Designing a minibinder against MoaE

The target is the molybdenum cofactor biosynthesis protein MoaE from Actinomycetes.

Target sequence: MPLTICLPTRQPVVLAEICLTPIDTDRFRDFVGRPDAGALLLFEGVVRNHDGDDRLVAALEYHGHPSADRILDSIAHDIVERHPTIGSIALGHRLGRLAIGDTALLCAVSAAHRESAFHACCDAVETVKRTLPVWKRQEFVDGRHEWVNST

Starting binder sequence: MLKVLFPNGRTGTAVLVQVGEEWLLWVTVDPVDDIEILEGYRFRRDPDDPDTLVGDLEMQVRNEQRLPPPKRRVPVDLAEALESPLVRIEEIN

The two are predicted to dock like this:
């Protein structure tokens, strides 16, 4: 046979990962990339150096329920069901100690059209923030710590 | 891995993690009728009884939806929490 015929394989639709090391943004972007998707959206929730009360933040610690990876996977699958026009979604949430500028939450979405990607990403990010069983502990530059009940 | 016993006879499993001078107890309640409940407690030493941890339920997820937790305060003997395979949760409403 002079030509190799590659039968299309169904690409995985969902990647969901609790990350104990820095999130590999390129891997998540590459996961959702598809030849039939004209839109690719990437959202990063990044650690910043203040908490909105003008106190300087040195680091964040994320602690999570042992089931957090299963919950994140369920969120991603639910997003696909609610947004059947997207191609793929990849969700990542970091646990452990994060420095300023580290990505805490990553959402990558591909779709044929940008509006589908925007809606799915917004829904995914808000659902993670509302439902993922994680706690955030802020460490300030003066060495004090405070727990925050949201991601 | 710890076993957890609730006052209503329900059971669960848990992991206890120390964070600074506090302890986190992450509980997975054994499912009943396919209802899954995940809970997070945060414990400190009782200032009036340093052999006792006192904690509050701070996080609850029911069927993958995070809900405002019911008020529940739990006293736990520190030696029991660190050395025993079983933790009993008492409910204070």
């Amino acid at each position: 046979m002079p030509l190799t015929i590659c039968l299309p394989t169904r690409q995985p639709v969902v990647l969901a990962e609790i990350c104990l090391t820095p999130i590999d943004t390129d891997r998540f972007r590459d996961f959702v990339g598809r030849p039939d998707a004209g839109a690719l959206l990437l959202f990063e929730g990044v650690v910043r150096n203040h908490d909105g009360d003008d106190r300087l933040v040195a680091a964040l610690e994320y602690h999570g329920h042992p089931s957090a990876d299963r919950i994140l996977d369920s969120i991603a699958h639910d997003i696909v069901e609610r947004h059947p026009t997207i191609g793929s979604i990849a969700l990542g949430h970091r646990l452990g100690r994060l420095a300023i500028g580290d990505t805490a939450l990553l959402c990558a979405v591909s779709a044929a059209h940008r509006e589908s990607a925007f809606h799915a990403c917004c829904d995914a990010v808000e659902t993670v923030k509302r439902t993922l069983p994680v706690w955030k502990r802020q460490e300030f530059v003066d060495g004090r710590h405070e727990w925050v009940n949201s991601t | 891995m710890l076993k957890v016993l609730f006052p209503n006879g329900r059971t669960g499993t848990a992991v206890l993690v120390q964070v600074g001078e506090e302890w986190l107890l992450w509980v997975t309640v054994d499912p009943v009728d396919d209802i899954e409940i995940l809970e997070g407690y945060r414990f400190r030493r009782d200032p009036d009884d340093p052999d006792t941890l006192v904690g509050d339920l701070e996080m609850q997820v029911r069927n993958e939806q995070r809900l405002p937790p019911p008020k529940r305060r739990v006293p736990v003997d520190l030696a029991e929490a660190l050395e025993s395979p079983l933790v009993r949760i008492e409910e204070i409403n």

All structures and binding outcomes here are predictions from modelled complexes, not measurements.

1. Q: Is replacing the binder's arginine 66 to give isoleucine predicted to be enhancing, neutral or detrimental for affinity? A: Detrimental, so the starting design remains the current lead. From a loop, Arg66 packs against the target's Arg130 and Thr131 and hydrogen-bonds to the backbone of Leu132, Val134 and Asn149. The mutant has no reliable placement. Isoleucine's side chain cannot make those bonds, which may matter in this particular design.

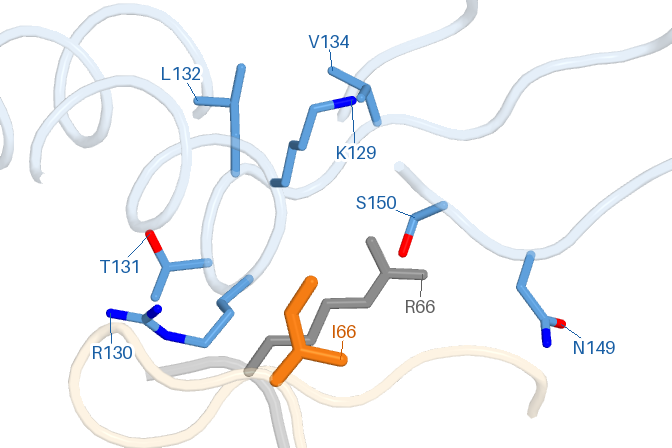
Arginine 66 to isoleucine near the target's Arg130, Thr131, Leu132 and Val134, with the old side chain gray, the new one orange and target residues blue. In every panel, a dashed line is a polar contact in that particular model; only those that persist from model to model count as bonds in the text.

2. Q: Would a mutant with leucine 24 to methionine and glutamate 64 to isoleucine be expected to bind less well than the current lead? A: Yes, less well. The binder's Leu24, on strand 3, sits against the target's His63, Trp135 and Trp147. Loop residue Glu64 salt-bridges the target's Arg70, touches Ile71 and hydrogen-bonds to Ser74, though it lies near the like-charged Asp78. The mutant's position is uncertain. Losing those polar links may outweigh any relief from repulsion, but the more flexible methionine could also be responsible.

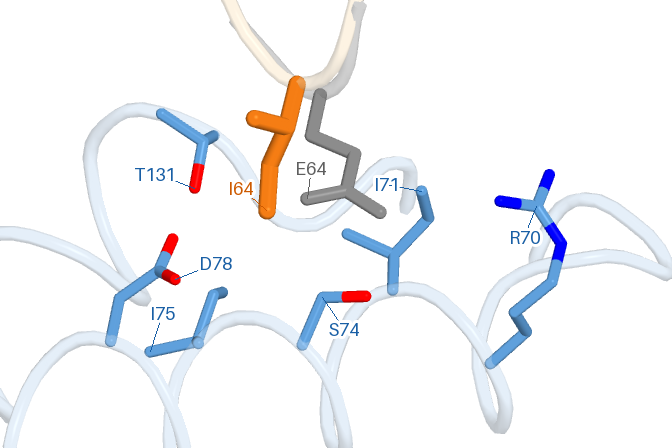
Glutamate 64 to isoleucine, with the target's Arg70, Ile71, Ser74 and Asp78.

3. Q: With valine 27 to tyrosine and threonine 28 to glutamate, is predicted binding stronger or weaker? A: Much weaker. On binder strand 3, Val27 makes a backbone hydrogen bond to the target's His65, while Thr28 only grazes His65 and Ser67. No dependable complex emerges. A bulky ring or a new charge might disturb this close backbone approach.

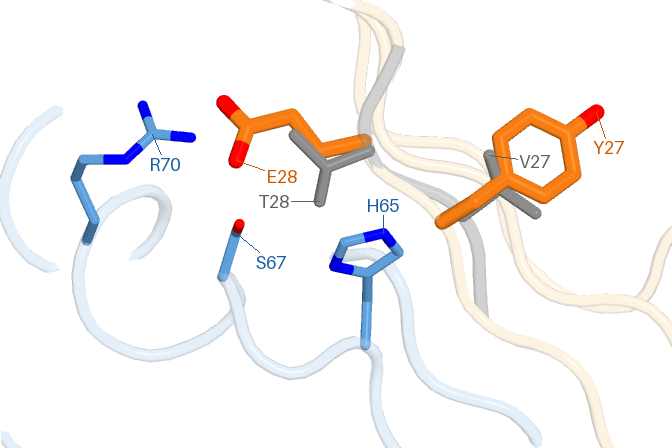
Valine 27 to tyrosine and threonine 28 to glutamate, overlaid on the earlier pose beside the target's His65, Ser67 and Arg70.

4. Q: Will valine 19 to threonine and glutamate 22 to glutamine let the modelled binder engage more strongly? A: No, far less strongly. Val19, on binder strand 2, rests on the target's His63, Arg137 and Trp147, and Glu22, on strand 3, hydrogen-bonds to that tryptophan. The mutant finds no convincing fit. Both replacements roughly preserve shape, which suggests that valine's nonpolar surface, glutamate's charge or both matter.

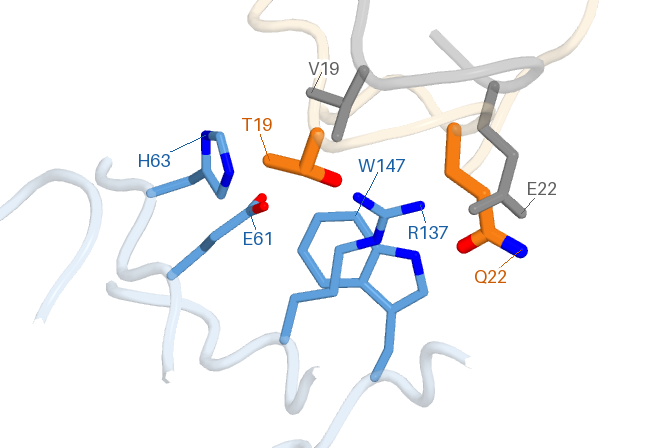
Valine 19 to threonine and glutamate 22 to glutamine, overlaid on the earlier pose near the target's His63, Arg137 and Trp147.

5. Q: Would glutamate 36 to serine and leucine 38 to phenylalanine strengthen the predicted grip? A: No, they weaken it. The binder's loop residue Glu36 forms a salt bridge with the target's Arg70, and Leu38, on strand 4, nestles against His65, Ser67 and Ile71. How the mutant docks is unclear. Serine gives up the charge pairing, and phenylalanine may be too large for the space.

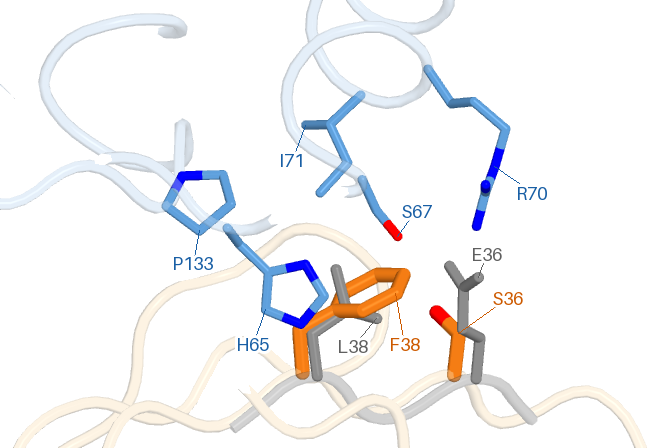
Glutamate 36 to serine and leucine 38 to phenylalanine, with the target's His65, Ser67, Arg70 and Ile71.

6. Q: In which direction do valine 19 to proline and glutamate 58 to lysine push computed binding? A: Downward. Besides altering Val19 at the target's Trp147 patch, this reverses the charge of the binder's Glu58, which leans on the target's Trp135 from strand 5. The complex is poorly defined. Proline lacks a backbone NH and often distorts strands, though the lysine could contribute too.

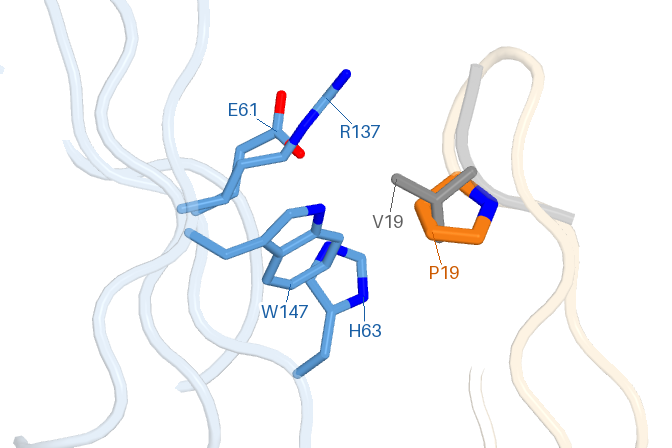
Valine 19 to proline, overlaid on the earlier pose near the target's His63, Arg137 and Trp147.

7. Q: How should the predicted effect of glycine 40 to isoleucine be classed: enhancing, neutral or detrimental? A: Strongly detrimental. Gly40, on binder strand 4, just brushes the target's Trp135, and the mutant cannot be placed with confidence. There is probably no room for a branched side chain beside that ring.

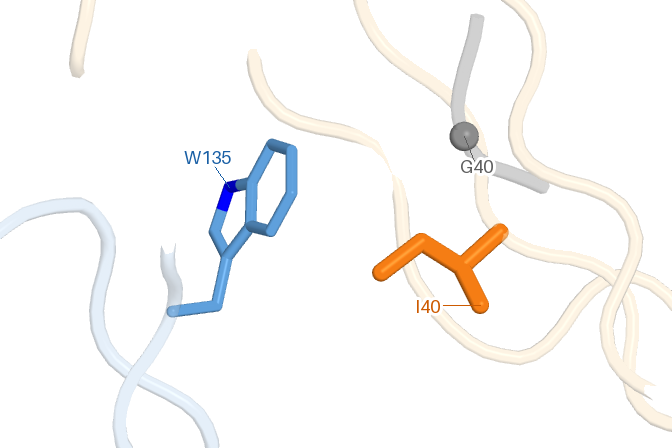
Glycine 40 to isoleucine beside the target's Trp135.

8. Q: Is the glutamine 60 to threonine mutant expected to bind less well than the current lead? A: No, it is predicted to bind better and becomes the current lead. Neither residue at this position on binder strand 5 keeps a steady hold on the target, so contacts do not explain the gain. Threonine favors strands and might steady the neighboring Met59, which packs on the target's Pro133, Val134 and Trp135.

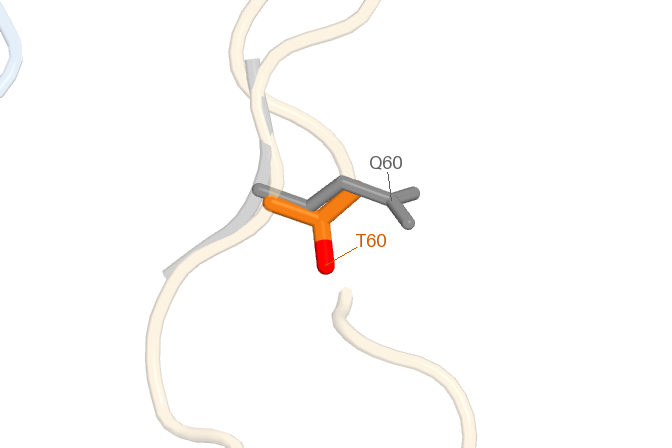
Glutamine 60 to threonine, with no target residue near enough to draw.

9. Q: Which word fits modelled binding after arginine 42 to lysine and proline 75 to arginine, stronger or weaker? A: Stronger, and both replacements join the current lead. On binder strand 4, Lys42 lies against the target's Trp135 and Trp147 just as Arg42 does; a long, positively charged side chain generally suits aromatic rings. Position 75, on strand 6, has no lasting target contact before or after. The contacts reveal no cause, and neither replacement can be credited alone.

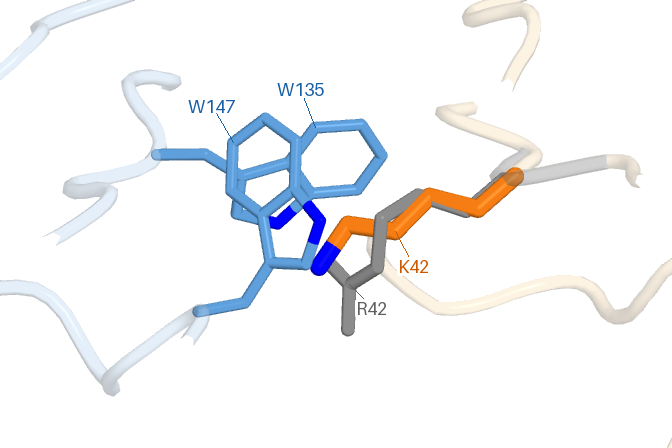
Arginine 42 to lysine, with the target's Trp135 and Trp147.

10. Q: Will glutamate 22 to aspartate and lysine 42 to tyrosine make the binder engage more strongly in the model? A: No, much less strongly. The binder's Asp22 loses glutamate's hydrogen bond to the target's Trp147, presumably because it is too short. Tyr42 still packs on the target's Trp135 and Trp147, but without a positive charge. Either loss could account for the drop.

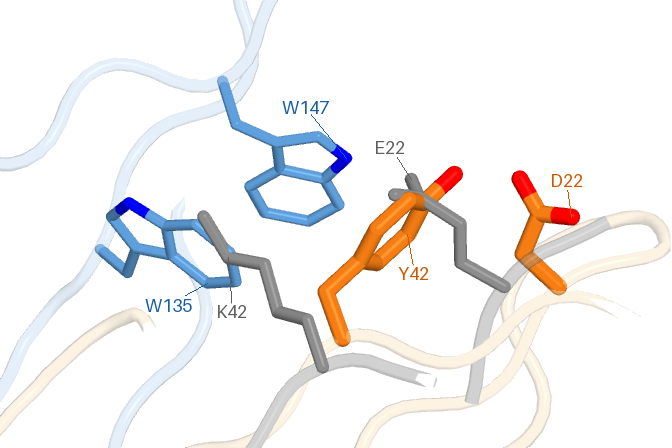
Glutamate 22 to aspartate and lysine 42 to tyrosine, with the target's Trp135 and Trp147.

11. Q: Would arginine 66 to isoleucine and proline 85 to asparagine tighten the predicted grip? A: Yes, and this mutant becomes the current lead. The binder's Ile66 keeps arginine's packing on the target's Thr131 but gives up its hydrogen bonds to the backbone of Leu132 and Val134. The binder's Met59 also loses touch with Val134, and loop position 85 makes no steady contact either way, so contacts leave the gain unexplained. Isoleucine 66 fares worse in mutant 1, suggesting that Asn85 or the replacements kept since then make the difference.

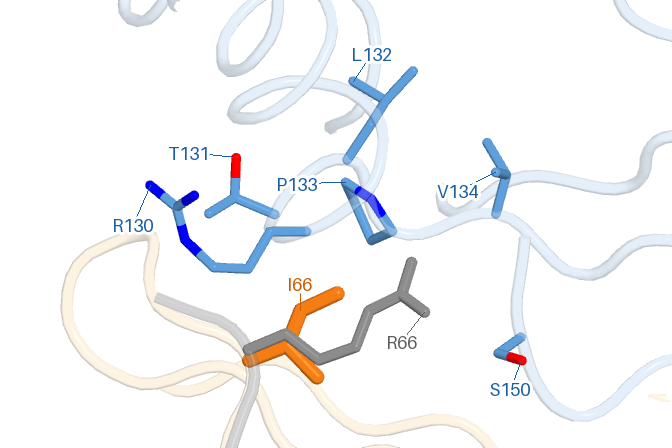
Arginine 66 to isoleucine, with the target's Thr131, Leu132 and Val134.

12. Q: Which way do glutamate 36 to arginine and tyrosine 41 to histidine move predicted binding? A: Sharply downward. The binder's Glu36 pairs with the target's Arg70, while Tyr41, on strand 4, hardly reaches Trp135. The model settles on no clear arrangement. Facing one arginine with another probably turns attraction into repulsion, although the histidine is not tested separately.

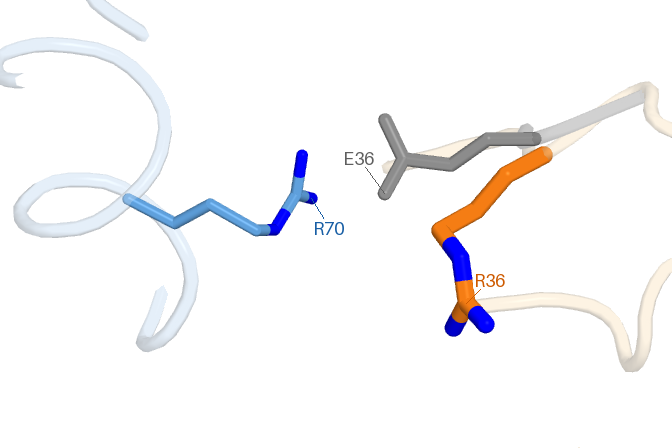
Glutamate 36 to arginine, overlaid on the earlier pose beside the target's Arg70.

13. Q: Are tryptophan 26 to tyrosine and glutamate 58 to tryptophan enhancing, neutral or detrimental for computed affinity? A: Highly detrimental. Trp26, on binder strand 3, spreads across the target's His63, Gly64, His65, Pro66 and Trp135 and hydrogen-bonds to the Gly64 backbone. The mutant has no trustworthy binding position. Tyrosine likely cannot reproduce that coverage and bond, and a tryptophan replacing Glu58 may fit poorly against the target's Trp135.

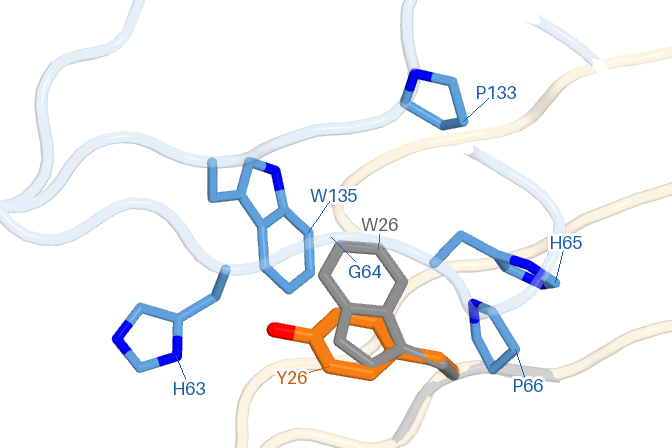
Tryptophan 26 to tyrosine, overlaid on the earlier pose near the target's His63, Gly64, His65, Pro66 and Trp135.

14. Q: Would a mutant with tyrosine 41 to phenylalanine and glutamate 58 to glutamine be predicted to bind less well than the current lead? A: Yes, far less well. The binder shifts: Phe41 loses tyrosine's faint touch on the target's Trp135, and Gln58 leaves that ring to skim Pro66. The binder's Glu22 also stops packing on Trp147, its Trp26 leaves His63, and its Glu64 loses the Arg70 salt bridge. The missing hydroxyl or charge may help set the binder's orientation.

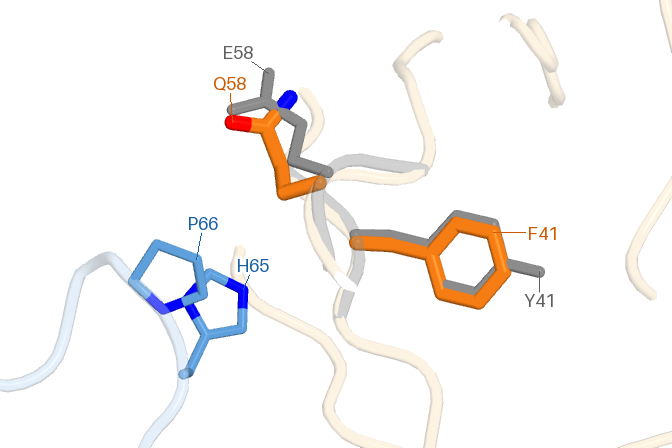
Tyrosine 41 to phenylalanine and glutamate 58 to glutamine near the target's His65 and Pro66, with the old binder overlaid on the new pose.

15. Q: Does leucine 24 to tyrosine leave predicted binding stronger or weaker? A: Far weaker. The binder's Leu24 fits among the rings of the target's His63, Trp135 and Trp147, whereas the mutant yields no credible docking. The site probably favors leucine's compact, branched shape over a large ring.

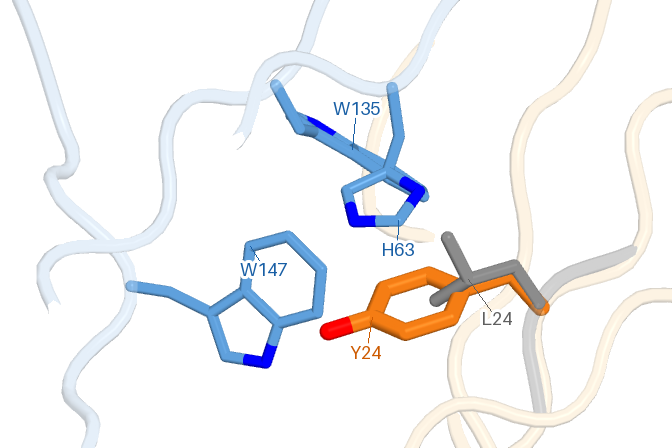
Leucine 24 to tyrosine, overlaid on the earlier pose among the target's His63, Trp135 and Trp147.

The best design is mutant 11, which has a confidently modelled interface and is predicted to bind far better than the start. It carries arginine 42 to lysine, glutamine 60 to threonine, arginine 66 to isoleucine, proline 75 to arginine and proline 85 to asparagine.

Final binder sequence: MLKVLFPNGRTGTAVLVQVGEEWLLWVTVDPVDDIEILEGYKFRRDPDDPDTLVGDLEMTVRNEQILPPPKRRVRVDLAEALESNLVRIEEIN

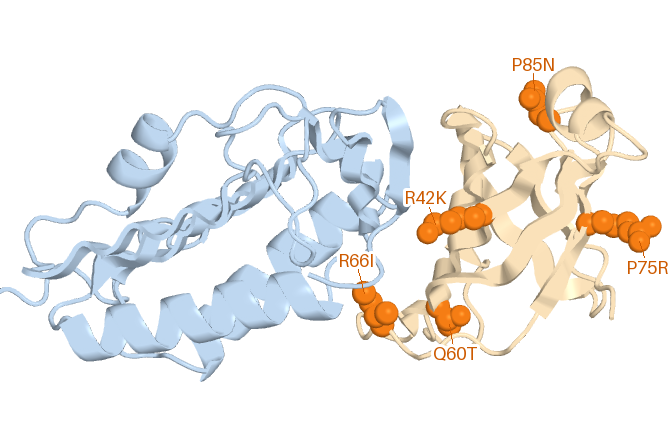
The final complex, with the target pale blue, the binder pale orange and side chains that differ from the start as orange spheres.

The predictions favor a binder that covers the target's His63, Trp135 and Trp147 with nonpolar side chains: Val19, Leu24 and the broad Trp26, with Met59 alongside. Around the target's tryptophans, they favor glutamates at binder positions 22 and 58, a long positive side chain at 42 and glycine at 40. The binder's Val15, Leu38 and Val27 backbone meet the target's His65–Pro66 loop, while its acidic Glu36 and Glu64 pair with Arg70. Position 66 can be nonpolar in the final context.

The modelled results argue against extra bulk at binder positions 24 and 40. More tentatively, since these replacements come in pairs, they argue against enlarging 27 or 38, shrinking 22 or 26, putting threonine or proline at 19, and removing the interface's negative charges. Every predicted gain keeps the central residues and includes a replacement at a position with no steady target contact.